Designing a minibinder against the DnaA C-terminal domain-containing protein of Aquimarina algiphila

This site asks a binder to cover greasy helical surfaces, satisfy an exposed strand edge and accommodate charged loops, all at once. The target was the chromosomal replication initiator DnaA C-terminal domain-containing protein from Aquimarina algiphila, possibly just one domain of it. All structures and binding effects here were computed, not measured.

Target sequence: MMSDNSLAQQYTYTDLQHSVDELVGKYGLEKAVQMLKIFSQNTQIKVTNPRRLKLITDYVVAECAEIFDVNEQQLSSSTIREYREARMACYHLLSKYTGSSYARIGQRFGWEYHNVFYFYHKCEEILSLPGYYKNFIKMYNALEASTINFISKLN

Starting 67-residue binder: DDLLPGAVMMELPGGEEAVLALSEDGIVSIFVRNEKGRYVEEEIPLERLAAMSREELAALVERIRRR

Folding the sequences together gives this model.
């Protein structure tokens, strides 16, 4: 038993077995073994198995920063209008395509659920007025297409 | 929030970040953040990827990164 002054450990060996069983169930034994070999044979590579919302959020934030031409590191926290608009697109797409609650999305960005709720519905209002918000909607549509493609590759 | 048994995030020694996602058809989609910070996608059969050496994998990631 390691020193017991840490209670933050998230995974047990049973969790590993359940994850491997899911991998084998989805892909069959041979593909599961091949995937595991990639990870075990590359010991200099740091590998994590992040949760679905984290993967999708990280992807959407990176793509949004590029598409909306804003600084990725400030996207979660900046109160500047361009950043609020970019973040609003992230909130809307994450809610729409991950089904996560506004509170859970807010945790990822450092905002409380009322902020996410407000901007989600503001985004829907903007999307309903394409003649007035052409530039935002063009960027939103590009981000949406990229998000759908990324999500389509996650099983 | 679900764990994705067929997807992982990899950080190579040079700081490159990649997401690998396995389809049921045995194709791996590799999303690598390029030099400008944008994700670039490439697909490769799992069996080819599993047969790669560490050096071959690093070269593949570096090539994708420059796109």

The first design made E47D in the binder's first helix, where Glu47 grazed target Gln34. The predicted call was no real difference. Asp47 held no lasting contact, suggesting a peripheral position. The starting sequence remained the baseline, meaning the best design so far.

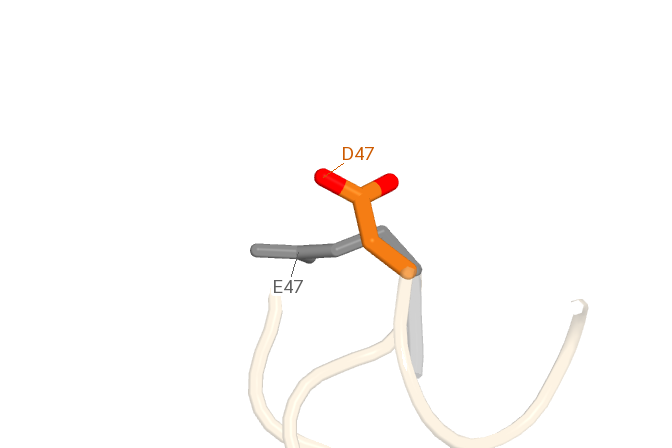
E47D, with the old side chain gray and the new one orange; target residues, blue in close-ups, are too distant to appear here. These views use one predicted model apiece and draw its polar contacts as dashes; a bond that most other predictions lack is treated as absent in the text.

L3K changed a loop leucine that lay against target Arg51. Swapped into the baseline, it impaired predicted binding and was dropped. The binder could not be placed reliably, so repulsion between lysine and that arginine is only a guess.

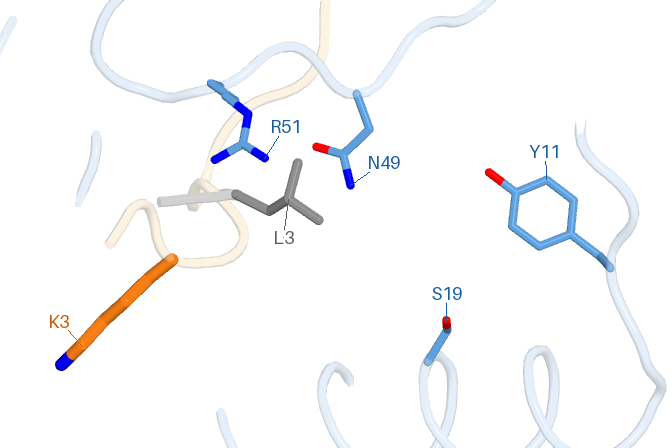
L3K with target Tyr11, Asn49 and Arg51.

G26L and F31L altered the third strand, where Gly26 skimmed target Lys31 and Phe31 rested on target Phe150 and Lys153. With both in place, the binder was predicted to underperform the baseline. No dependable pose emerged. Lost aromatic packing or crowding at the former glycine could be responsible.

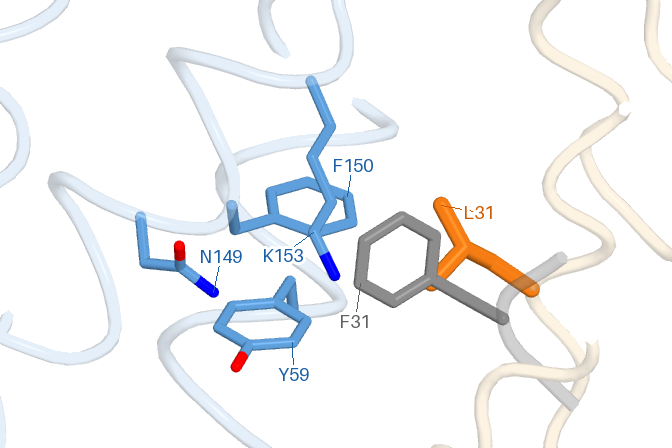
F31L with target Tyr59, Phe150 and Lys153.

Next came A7L with L46Q. Ala7 lightly touched target Asn49, Leu55 and Leu154, while Leu46 sat against the target helix bearing Lys31, Gln34 and Met35. The computed call was worse. The geometry was uncertain, though glutamine may suit that partly greasy patch less well than leucine.

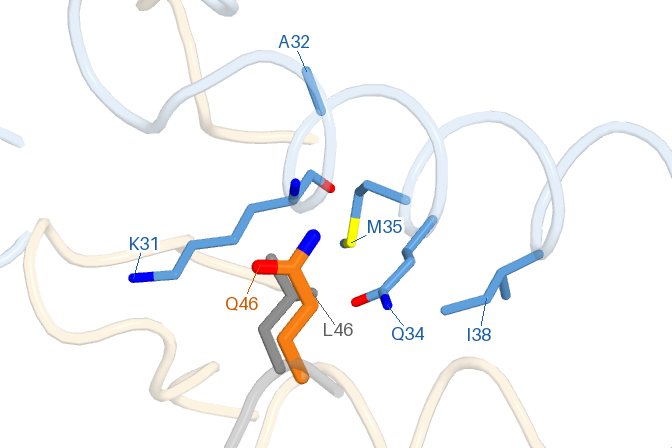
L46Q with target Lys31, Gln34 and Met35.

A7L was also paired with Y39L, replacing a fourth-strand tyrosine lying on target Tyr59 and Ala62. The pair weakened predicted binding, and the baseline stood. Again there was no trustworthy pose. Both A7L designs lost ground, but each also changed a packing residue, so the cause stayed open.

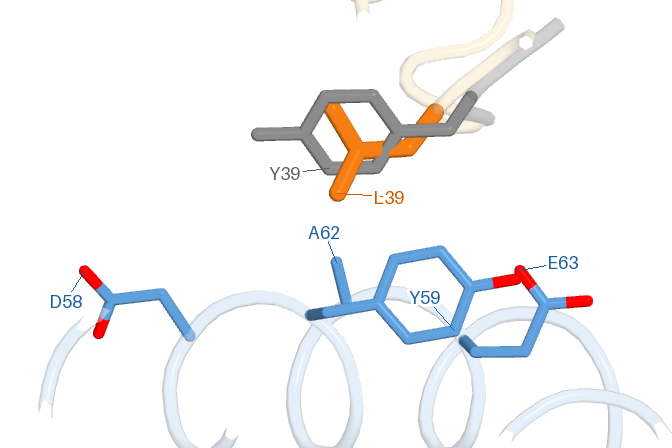
Y39L with target Tyr59 and Ala62.

L4S and G6N changed the binder's N-terminal loop. Leu4 had leaned on target Arg52 and Leu154, and Gly6 had brushed target Leu23, Tyr27 and Met35. This binder was predicted to outperform the baseline by far, and replaced it. Ser4 still touched Leu154 and hydrogen-bonded to Arg52 and the backbone of target Asn155. Asn6 bonded to the backbones of target Lys153 and Asn155. Together, these short polar side chains probably anchored the target's C-terminal end.

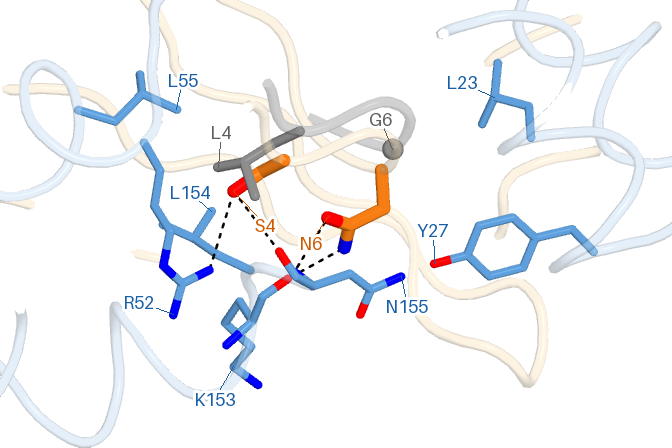
L4S and G6N with target Arg52, Lys153, Leu154 and Asn155.

D1S, L3E, L49N and L57I came together. On the target, Arg51 had contacted binder Asp1 and Leu3, Asn49 binder Leu3, and Ile38 binder Leu49, while Asn42 and Ile45 just reached binder Leu57. The predicted call was far worse. Without a credible pose, no single edit could be blamed.

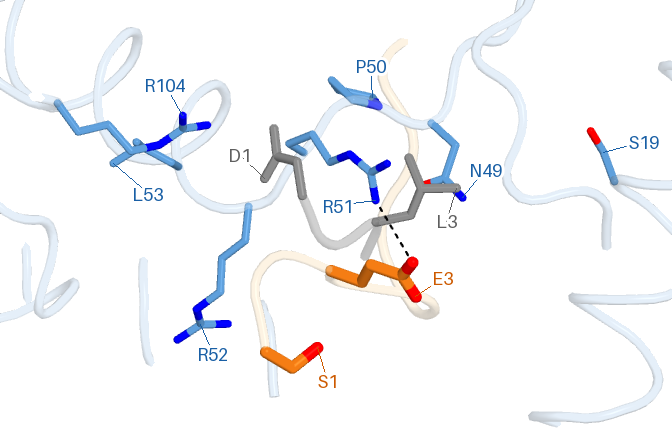
L3E and D1S with target Asn49, Arg51 and Leu53.

A7T and M10L altered the first strand, at the lightly engaged Ala7 and at Met10, which lay on target Ile45. They impaired modelled binding and were discarded. Thr7 packed against target Leu55 and Leu154, and Leu10 against target Ile45 and Val47, but binder Ser4 lost target Arg52 and Leu154. Disturbing the loop may have outweighed the added packing.

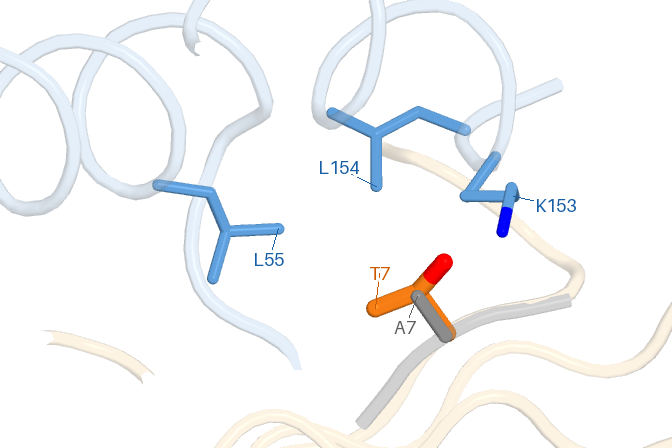
A7T with target Leu55, Lys153 and Leu154.

M9E replaced a methionine that paired backbone to backbone with target Thr48 and rested on target Pro50. The binder underperformed the baseline in the prediction. Glu9 kept both contacts and formed a salt bridge with target Lys54, but sat near target Asp58, and binder Leu12 lost target Ile45. Like-charge repulsion plausibly cost more than the bridge returned.

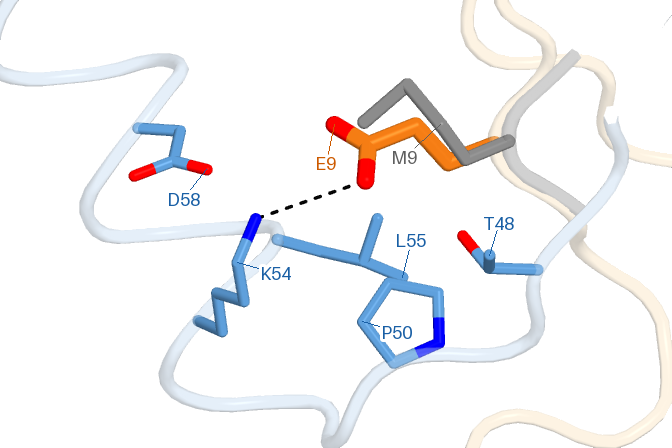
M9E with target Thr48, Pro50, Lys54 and Asp58.

S4R and E47D changed the serine holding target Arg52, Leu154 and Asn155, and the glutamate near target Gln34. The computed call was worse. Arg4 turned toward target Tyr11 and Asn49, close to the positive target Arg51, and gave up the serine's contacts. Since E47D alone had been neutral earlier, S4R was the likelier cause.

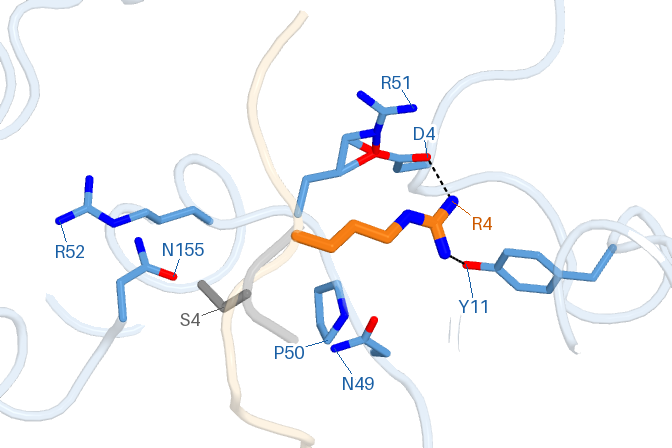
S4R with target Tyr11, Asn49 and Arg51.

A21I enlarged a second-strand alanine that touched target Lys153. Swapped into the baseline, it boosted predicted binding and was carried forward. Ile21 reached target Phe150 and Leu154 as well as Lys153, apparently filling hydrophobic space that alanine left open. The backbones of binder Ser4 and Ala7 also gained hydrogen bonds to target Asn49.

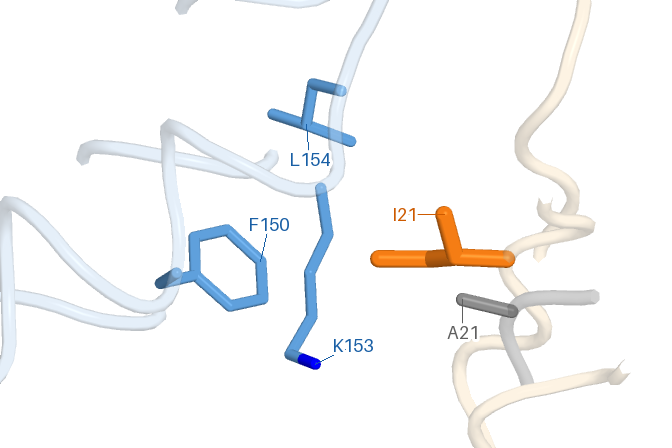
A21I with target Phe150, Lys153 and Leu154.

S4L, M9E, P13I and R54P followed. Ser4 had contacted target Asn49, Leu154 and Asn155, Met9 target Thr48 and Pro50, Pro13 target Gln44, and Arg54 target Ile45. This binder was predicted to fall far below the baseline. Glu9 again neared target Asp58, and binder positions 4 and 6 lost their hydrogen bonds to the target's C-terminal backbone. Both effects may have contributed.

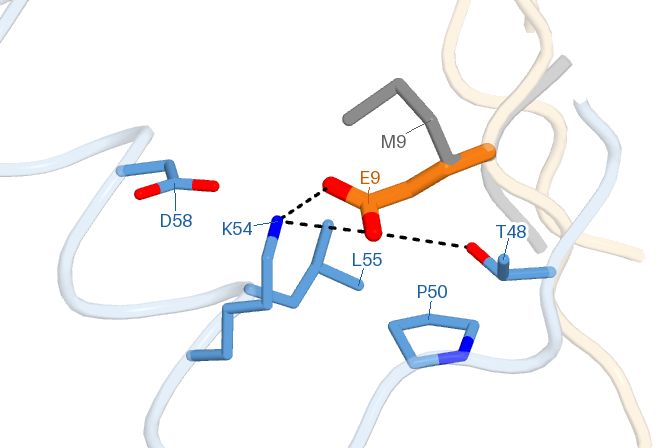
M9E with target Pro50, Lys54, Leu55 and Asp58.

I21D and R38K replaced the isoleucine on target Phe150, Lys153 and Leu154, and an arginine against target Glu66. The predicted call was far worse. No reliable complex resulted, but burying a carboxylate among hydrophobic side chains seems costlier than exchanging two positive residues.

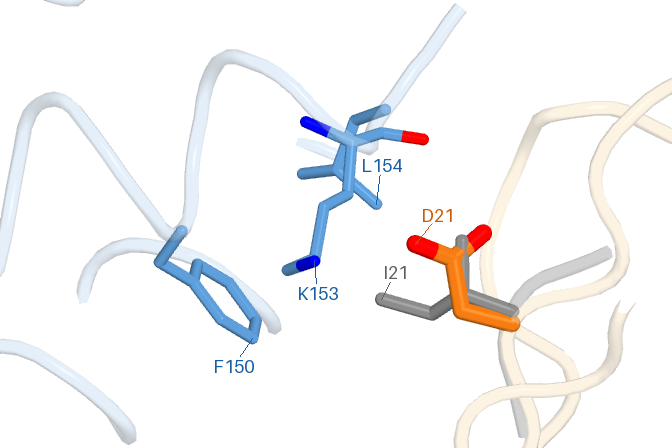
I21D with target Phe150, Lys153 and Leu154.

Another design combined L3P, E24P, D25S and R54P. Leu3 had touched target Asn49 and Arg51, and Arg54 target Ile45, while loop residues Glu24 and Asp25 had no stable partners. The set improved predicted binding and became the baseline. Pro3 kept the leucine's contacts, Pro24 met target Tyr27, Ser25 grazed target Lys31, and Pro54 settled on target Asn42. New packing and stiffer loops may have helped, though no edit was isolated.

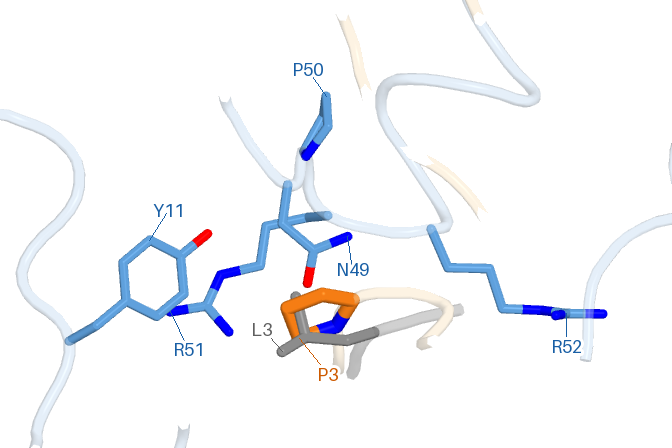
L3P with target Asn49, Pro50 and Arg51.

L22H and L57K replaced two leucines. Leu22 lay against target Tyr27 and bonded to it through its own backbone, while Leu57 skimmed target Ile38 and Ile45. The binder was predicted to underperform the baseline badly. Neither new residue held a contact, the pose shifted, and binder Asp1 and Asp2 lost bonds to target Leu53 and Arg52. Losing hydrophobic side chains may have unseated it.

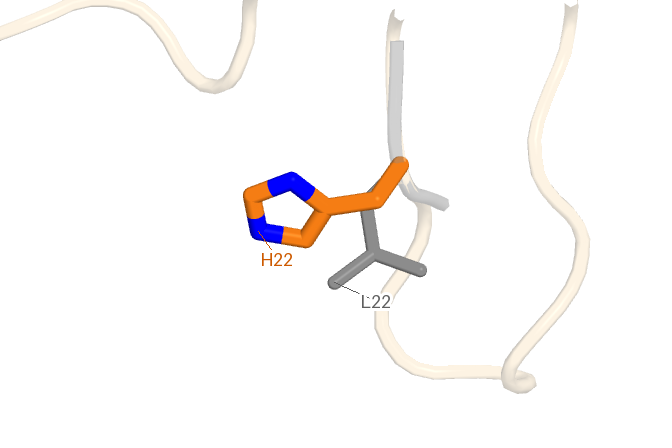
L22H, with no target residue near enough to draw.

S4L and M9E, at the loop and strand contacts described above, were joined by L12A and Y39F. Leu12 had covered target Ile45, and Tyr39 target Tyr59 and Ala62. The computed call was far worse. Phe39 kept the ring's contacts, but Ala12 scarcely reached Ile45, Glu9 neared target Asp58, and Leu4 and Asn6 lacked bonds to the backbone of target Asn155. Y39F therefore looked the least suspect.

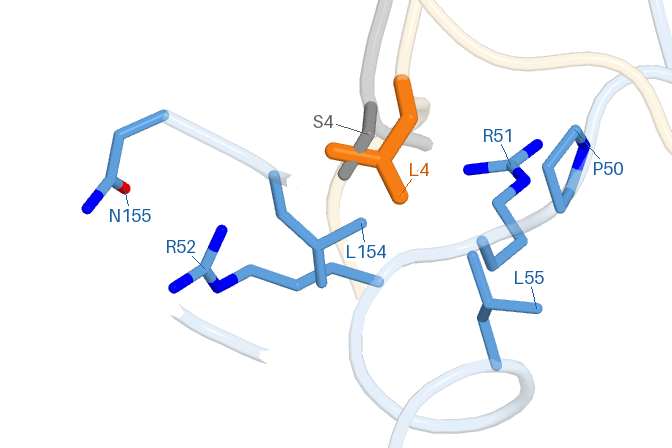
S4L with target Pro50, Arg52, Leu154 and Asn155.

N6S, A7Q, L22M and A50W were made together. Asn6 had bonded to target Tyr27, Lys153 and Asn155, Ala7 to target Asn49, and Leu22 to Tyr27, while Ala50 lay on target Gln34 and Ile38. The edits sharply impaired predicted binding. Met22 and Trp50 preserved the earlier contacts, but Ser6 bonded only to Asn155, and Gln7 traded Asn49 for target Leu55 and Leu154. The thinner hydrogen-bond network is one plausible cause.

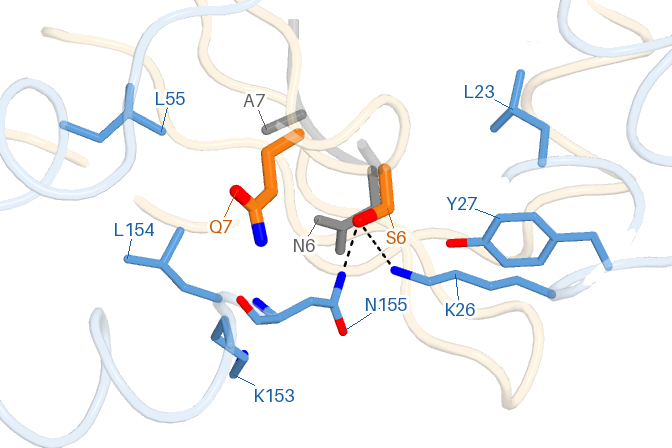
N6S and A7Q with target Tyr27, Leu55, Leu154 and Asn155.

The best design overall carried L3P, L4S, G6N, A21I, E24P, D25S and R54P. It was predicted to bind far better than the start, with a confidently modelled interface.

Final sequence: DDPSPNAVMMELPGGEEAVLILSPSGIVSIFVRNEKGRYVEEEIPLERLAAMSPEELAALVERIRRR

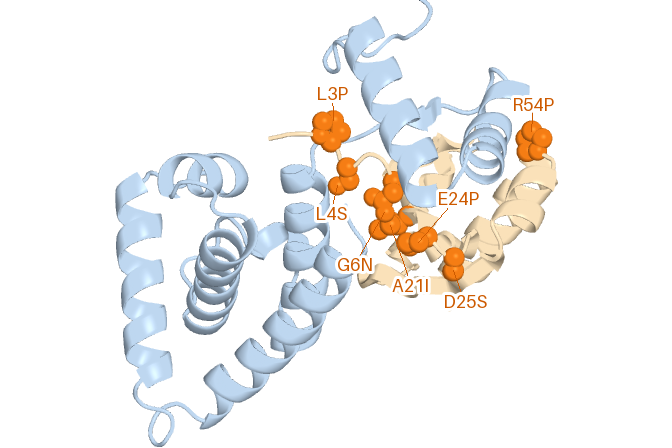
The final complex, with the target pale blue, the binder pale orange and side chains that differ from the start as orange spheres.

For this target, the predictions favored short polar side chains at binder positions 4 and 6, with serine and asparagine bonding to the target's C-terminal backbone. Beside them, they favored hydrophobic Ile21 against target Phe150, Lys153 and Leu154. Prolines at binder positions 3, 24 and 54 were favored as a group with Ser25.

The modelled interface also relied on binder Met9 and Glu11 pairing with the target's strand. Binder Leu12, Leu22, Leu46 and Leu49 supplied hydrophobic packing, Phe31 and Tyr39 aromatic contacts, and Arg33, Arg38 and Glu41 salt bridges. The predictions argued against lysine at binder position 3 and glutamate at 9. Less certainly, because those edits came in combinations, they disfavored bulk at 4 or 7, charge at 21, and polar replacements for the packing leucines.